The target is the potassium transporter TrkA from Bacillaceae.

Target sequence: MKTIVTDLPTIGKKITMVTSKNEKINLITHHTGKRDLYFSHDVDDDEADYAIELSAQDTRELGAQLLGASYQPGDTDQMKMVKGAMVLEWYTLTQNSVLVGKTLMESDIRAKTGAMVVAITRGENVIVSPSADEVLKTEDVLMVAGSRDNISSFEDWIKTQYINPNNRGV

Starting minibinder sequence: NKYERIFEEFKSEVANAKTKEELESILKRMVTNLQSAYRKIGVMFAGTEEHKQIVEFYAKLKALFMEALDRLYREYLN

Folding the sequences together gives this model.
């Protein structure tokens, strides 16, 4: 997540956060204690999709929920076994992905992230347990399985797997 | 509820699958159901009864899918 803090004279502070999904959150912390949250689908938008005003109490409760204060991982190892510890995530390959044209083996997904591609949705077809030599294609929807840490690593790693934009100095 | 019936149908189909092709066909339909359920969970308002039902269904179907996939590997893929 990228974070930018901007002072707003006479108002307070504006905190701009860009999420891993390339979405924008603006938080305005007023001198009065009021907080405004603004959400945008696109980092280049200069207008929010929607906004929410939070009281100080609302802020404390939301913060507690975001940090998982109501969630107690007292038996984390047992939770992986009992509560379906494996996480599934879906990711659509776009034309500018460097993975397009590679085999699953060449993609290095499992070695880099620990996550495993368990299925590929290709149009109306589903390929279950794809082989290591399956060639990845544009618009493939990858069904990825792993631990929470594996999937988090996959999400961070996959964002770097794009063809470099045309605005490069070299 | 309808999600419980769908889950029990998948559970029965997996238990009765006799061939690789049957098990693969079942697994393919489970992928579609998991993907659909996942999208619905993301867009539905939390706290509704249907939201609770589909969350439980997703968790149970995920566990069944992983078990059936492991069975596919062990019994038919070397």
């Amino acid at each position: 997540m990228k974070t930018i803090v901007t002072d707003l004279p006479t108002i307070g502070k504006k905190i701009t956060m860009v999420t891993s999904k390339n979405e924008k959150i603006n938080l305005i912390t007023h001198h009065t204690g009021k907080r405004d949250l603004y959400f945008s689908h696109d980092v280049d938008d200069d207008e929010a999709d929607y906004a929410i005003e939070l009281s100080a109490q609302d802020t404390r409760e939301l913060g507690a929920q975001l940090l998982g204060a109501s969630y107690q991982p007292g038996d984390t190892d047992q939770m992986k076994m009992v509560k379906g510890a494996m996480v599934l995530e879906w990711y659509t390959l776009t034309q500018n992905s460097v993975l397009v044209g590679k085999t699953l083996m060449e993609s290095d997904i499992r070695a880099k992230t620990g996550a495993m591609v368990v299925a590929i949705t290709r149009g109306e077809n589903v390929i279950v347990s794809p082989s290591a030599d399956e060639v990845l294609k544009t618009e493939d929807v990858l069904m990825v399985a792993g631990s929470r840490d594996n999937i988090s690593s996959f999400e961070d790693w996959i964002k770097t797997q794009y063809i470099n934009p045309n605005n490069r100095g070299v | 509820n309808k999600y419980e019936r769908i889950f029990e149908e998948f559970k029965s189909e997996v238990a009765n699958a006799k061939t690789k092709e049957e098990l693969e066909s079942i697994l393919k339909r489970m992928v579609t159901n998991l993907q659909s359920a996942y999208r619905k969970i993301g867009v539905m308002f939390a706290g509704t009864e249907e939201h609770k039902q589909i969350v439980e269904f997703y968790a149970k179907l995920k566990a069944l899918f992983m078990e059936a996939l492991d069975r596919l590997y062990r019994e038919y893929l070397n």

All structures and binding effects described here are computed, not measured.

## Design 1: position 28

Swapping K to W at position 28 gives a binder predicted to be severely impaired. In the parent sequence, K28 lies on the binder's second helix and rests against the target's V126 and V128. With W there, the binder cannot be placed reliably on the target. A rigid indole may not fit where a slender, flexible lysine does, but there are no dependable new contacts to confirm this. K28 stays.

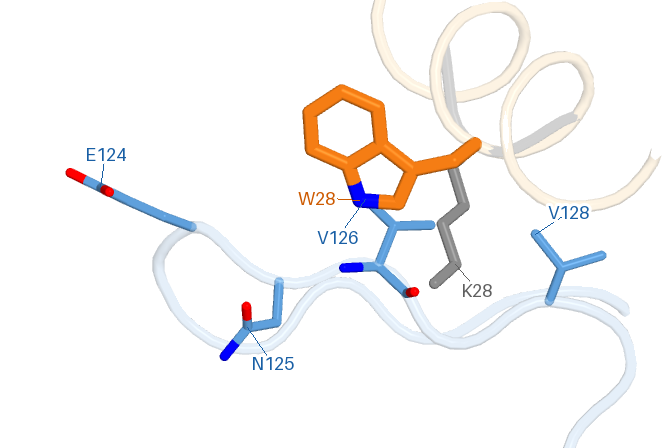
K to W at position 28, overlaid on the parent's pose, with the old side chain gray, the new one orange and target residues E124, N125, V126 and V128 blue. The close-ups each come from a single predicted structure, whose polar contacts are dashed; a bond that most other predictions lack is treated as absent in the text.

## Design 2: positions 35 and 58

The swaps are Q to M at position 35 and Y to E at position 58, and the predicted hold is neither tighter nor looser. The binder's Q35 meets only the target's W90, whereas M35 also reaches T121 and V141. On the third helix, E58 gives up the contact that Y58 makes with W90. The binder shifts, losing hydrogen bonds to the target's E89 and M86 backbone while gaining some packing elsewhere. A gain at 35 may offset a loss at 58, though the pair cannot show this. Neither swap is kept.

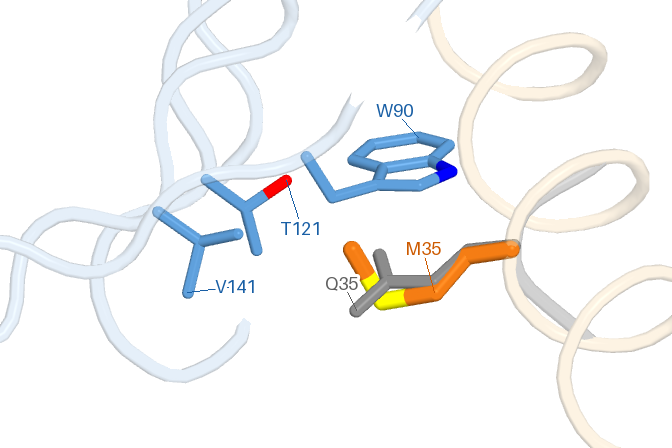
Q to M at position 35, with the parent overlaid on the new pose, beside target residues W90, T121 and V141.

## Design 3: position 35

If Q to V at position 35 is applied to the binder, binding is expected to go down. Q35 lies against the target's W90, but the V35 variant has no trustworthy placement to compare. Valine is short and branches next to the backbone, so it may reach the target poorly and suit the helix less well. The parent sequence stands.

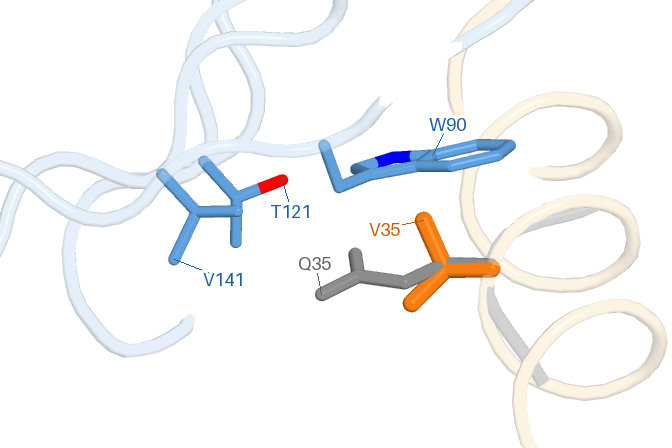
Q to V at position 35, overlaid on the parent's pose, beside target residues W90, T121 and V141.

## Design 4: position 35

Judged against the parent sequence, the design with Q to L at position 35 has a firmer predicted hold. L35 keeps the contact with the target's W90 and adds T121 and V141, all on strands. As the binder shifts, its V31 also meets W90, and its Y58 trades packing on that ring for a hydrogen bond to it. Binder Y38 loses its hydrogen bond to target E89. Leucine plausibly covers this largely nonpolar patch without the cost of burying an amide. The design becomes the parent sequence.

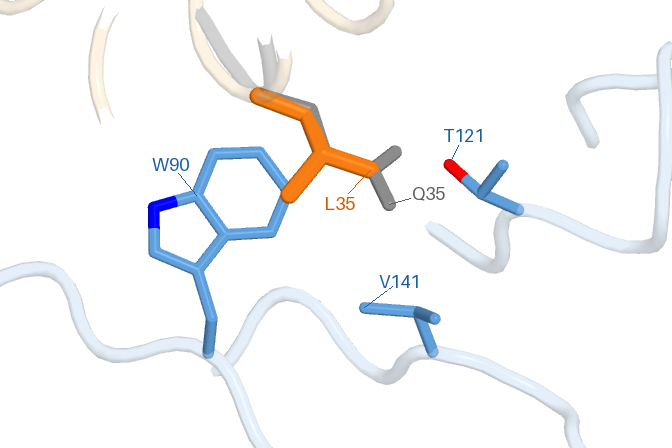
Q to L at position 35, with the previous parent overlaid on the new pose, beside target residues W90, T121 and V141.

## Design 5: positions 45 and 58

With F to Y at position 45 and Y to L at position 58, the modelled design looks like a worse binder than the parent sequence. In a binder loop, Y45 keeps F45's contacts with the target's I4, T16 and V18, exchanges K24 for V43 and hydrogen bonds to K2. L58 still meets the target's I11 but cannot hydrogen bond to W90, which also loses contact with the binder's V31 and L34. Loosening around W90 is a plausible cause, although neither swap can be blamed separately. Both are dropped.

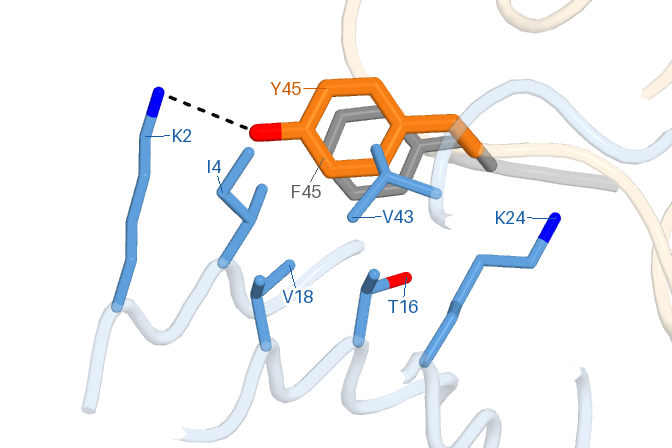
F to Y at position 45, among target residues K2, I4, T16, V18, K24 and V43.

## Design 6: position 35

For L to F at position 35, the computed verdict is an impaired binder. F35 retains the target's W90 and V141 but loses T121, and the binder moves. Together with the valine result, this suggests that being nonpolar is not enough here: size and shape matter, and a flat ring seems to fit less well than leucine's forked tip. L35 is retained.

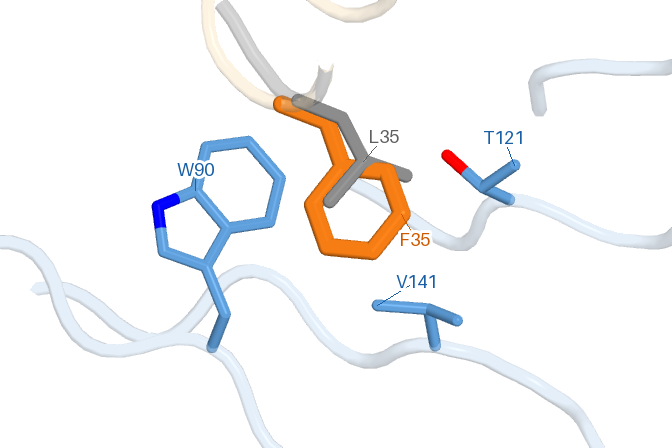
L to F at position 35, beside target residues W90, T121 and V141.

## Design 7: position 51

Changing H to Y at position 51 leaves the predicted hold neither tighter nor looser. H51, on the binder's third helix, hydrogen bonds to the target's K14, while Y51 instead leans against K14 and T6. The polar bond and the added packing may be of similar worth. The swap is not carried forward.

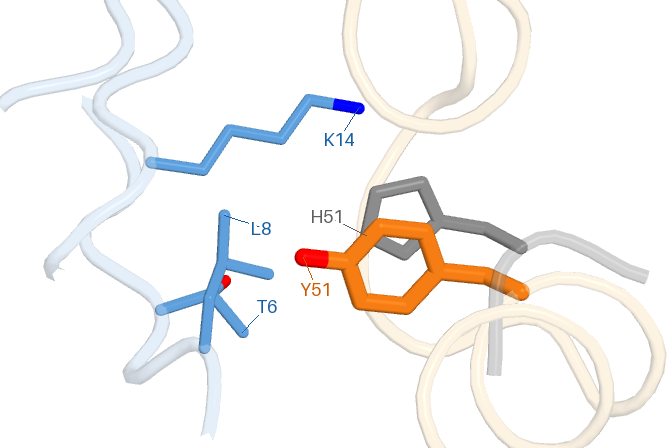
H to Y at position 51, near target residues T6, L8 and K14.

## Design 8: position 31

If the binder takes V to A at position 31, predicted binding goes down. From the second helix, V31 nestles among the target's W90, A119, V126 and M143. A31 only grazes V126 and M143. Removing two methyl groups probably leaves this hydrophobic site underfilled, and V31 stays.

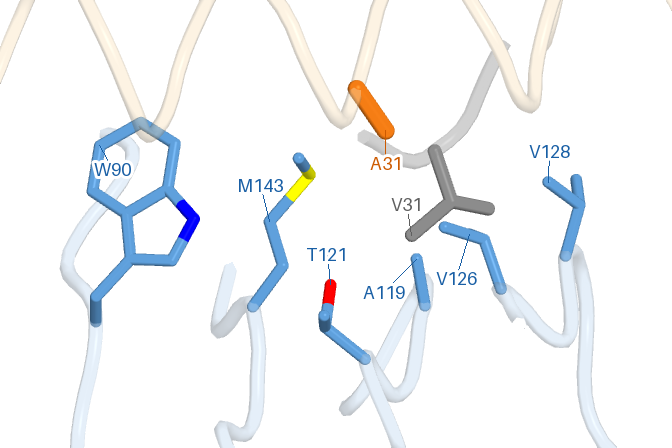
V to A at position 31, among target residues W90, A119, T121, V126, V128 and M143.

## Design 9: position 42

Compared with the parent sequence, G to Y at position 42 gives a modelled hold that is neither firmer nor looser. The binder's G42, late in the second helix, just brushes the target's N26, I28 and Y38. The much larger Y42 finds no lasting partner, so its added surface apparently goes unused. The parent sequence is unchanged.

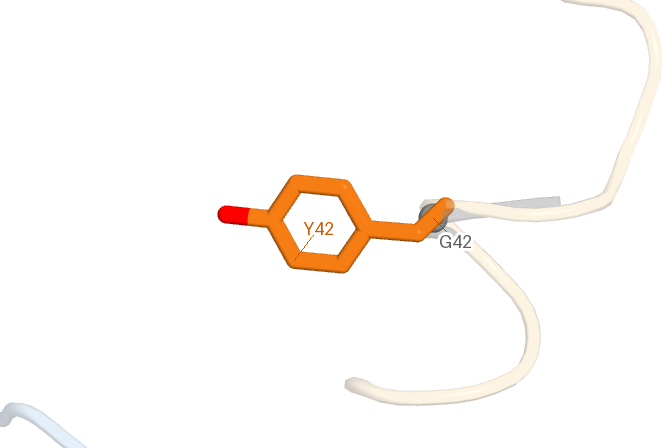
G to Y at position 42, with the parent overlaid on the new pose and no target residue close enough to draw.

## Design 10: position 27

The design with L to F at position 27 looks, in prediction, like a worse binder than the parent sequence. Both side chains reach from the second helix to the target's V128, so the contacts do not explain the decline. The ring may simply be harder to accommodate. L27 is kept.

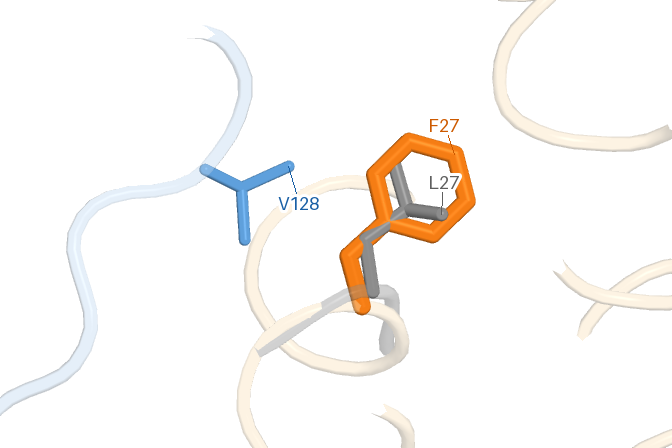
L to F at position 27, beside target residue V128.

## Design 11: position 44

For M to H at position 44, the prediction is an equivalent binder. M44, in a binder loop, hydrogen bonds through its backbone to the target's K14. With H44 the binder shifts, and this position has no persistent contact. That bond seems either to contribute little or to be offset in the new arrangement. The swap is set aside.

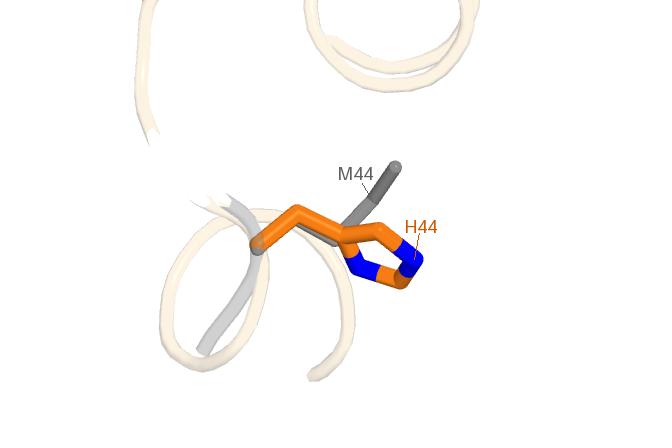
M to H at position 44, with the parent overlaid on the new pose and no target residue near enough to show.

## Design 12: position 73

The swap is Y to I at position 73, and the computed hold is about the same. Y73, late in the binder's third helix, lies against the target's loop residue S129 and hydrogen bonds to it. I73 scarcely reaches S129, which suggests that the tyrosine's interactions bring little net benefit. The swap is not adopted.

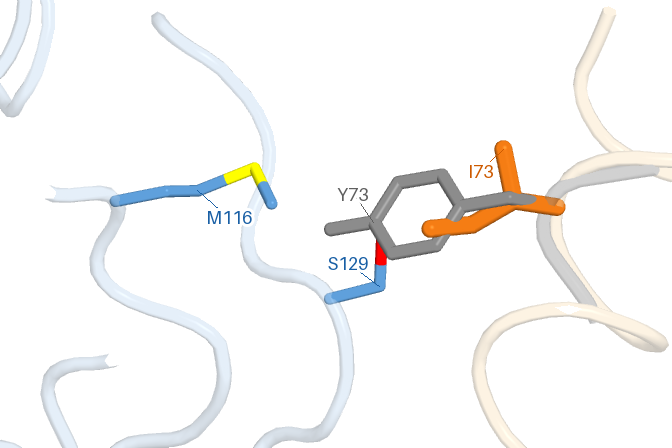
Y to I at position 73, near target residues M116 and S129.

## Design 13: position 73

If Y to Q at position 73 is applied, binding is predicted to go up. Like isoleucine, Q73 loses the tyrosine's hydrogen bond and only skims the target's S129 in this model, so the contacts do not account for the gain. A flexible, polar residue that favors helices may suit this site better than either a ring or a branched hydrocarbon. Q73 joins L35 in the parent sequence.

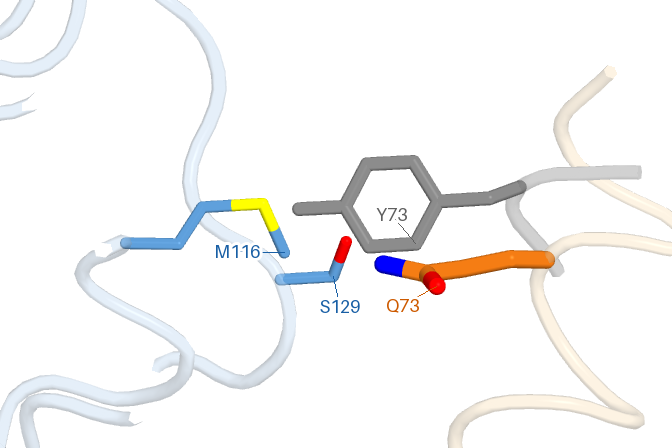
Y to Q at position 73, near target residues M116 and S129.

## Design 14: positions 34 and 66

Judged against the parent sequence, the design with L to S at position 34 and M to E at position 66 has a far looser predicted hold. S34 still meets the target's W90, though with less nonpolar surface to offer than L34. The binder's M66 touches the target's M86 and A145, while E66 keeps only M86. Setting a hydroxyl and a charge against hydrophobic partners is probably costly, but each swap's share is unknown. Both are discarded.

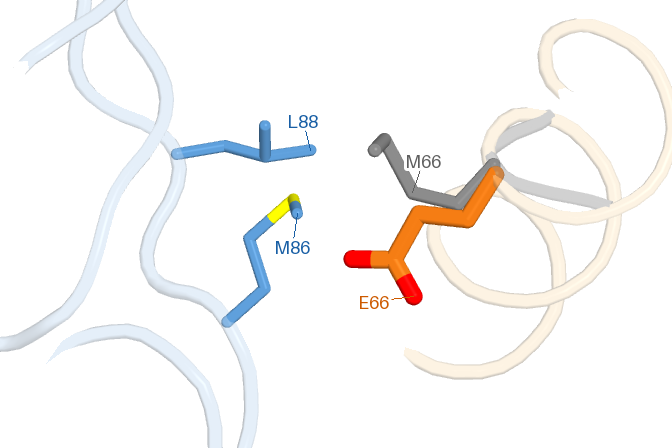
M to E at position 66, with the parent overlaid on the new pose, beside target residues M86 and L88.

## Design 15: positions 42 and 62

With G to K at position 42 and K to S at position 62, the modelled design looks like a better binder than the parent sequence. Neither G42 nor K42 has a stable target contact here. On the third helix, K62 hydrogen bonds to the target's M86 backbone and rests on L88, whereas S62 only lightly touches V82 and L88. The binder's M66 gains contact with L88. Lysine may steady the second helix better than glycine, or serine may relieve crowding, but neither swap can be credited alone. Both enter the parent sequence.

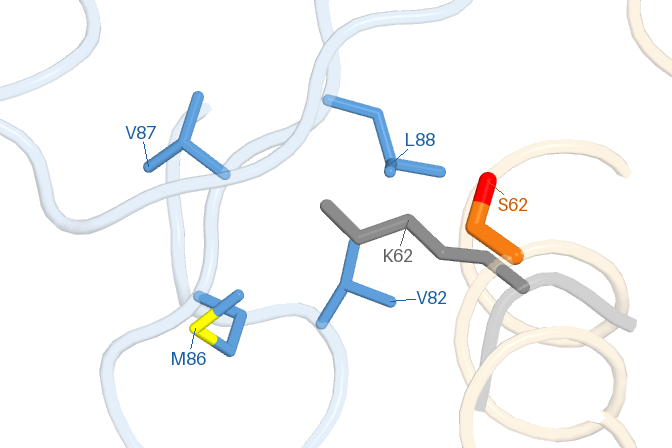
K to S at position 62, near target residues V82, M86, V87 and L88.

## Design 16: position 65

For F to Y at position 65, the computed verdict is an equivalent binder. On the third helix, Y65 preserves F65's packing against the target's V118 and M143 and adds a hydrogen bond to the V118 backbone. The binder shifts, bringing its M66 to target V118 and its L69 to target S129. The new bond may only repay the cost of taking the hydroxyl out of water. F65 stays.

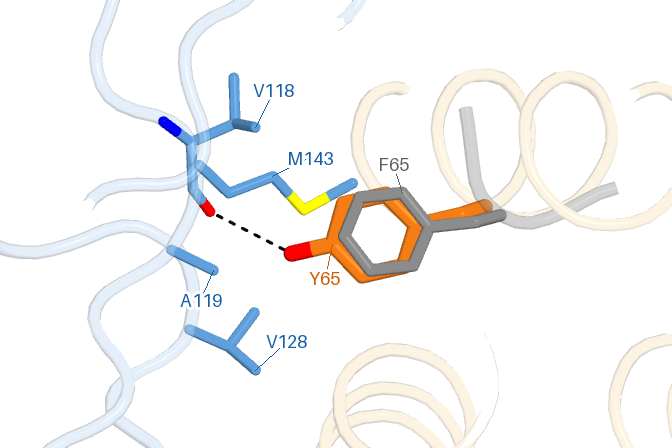
F to Y at position 65, among target residues V118, A119, V128 and M143.

## What the predictions favor

The best design overall is design 15, which has a confidently modelled interface and is predicted to bind far better than the start. It carries Q to L at position 35, G to K at position 42, K to S at position 62 and Y to Q at position 73.

Final sequence: NKYERIFEEFKSEVANAKTKEELESILKRMVTNLLSAYRKIKVMFAGTEEHKQIVEFYAKLSALFMEALDRLQREYLN

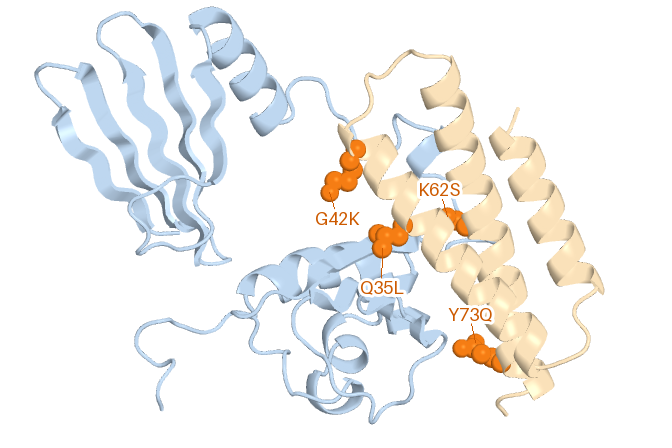
The whole final complex, with the target pale blue, the binder pale orange and the side chains that differ from the start as orange spheres.

The predictions favor a binder that covers the target's hydrophobic strand surface with closely fitting nonpolar side chains. The binder's V31, L34, L35 and Y38 gather around the target's W90, and its Y58 hydrogen bonds to that residue. Leucine does best of the residues tried at 35, where it also reaches target T121 and V141, and valine does better than alanine at 31. Nearby, binder L27 and K28 cover target V128 and V126.

On the third helix, position 65 accepts F or Y against the target's V118 and M143. Binder L69 also meets V118, and binder M66 spans target V82, L88 and A145. Polar Q is favored at 73, where it hydrogen bonds to target S129 in the final model, and binder K42 and S62 are favored as a pair.

The predictions argue against aromatic bulk at 27, 28 and 35, and against shortening the side chains at 31 and 35. They also disfavor making 34 and 66 polar together, and pairing Y45 with L58. Single swaps tried at 42, 44 and 51 make little difference. Overall, a snug nonpolar fit appears a better guide to predicted binding than any one added hydrogen bond.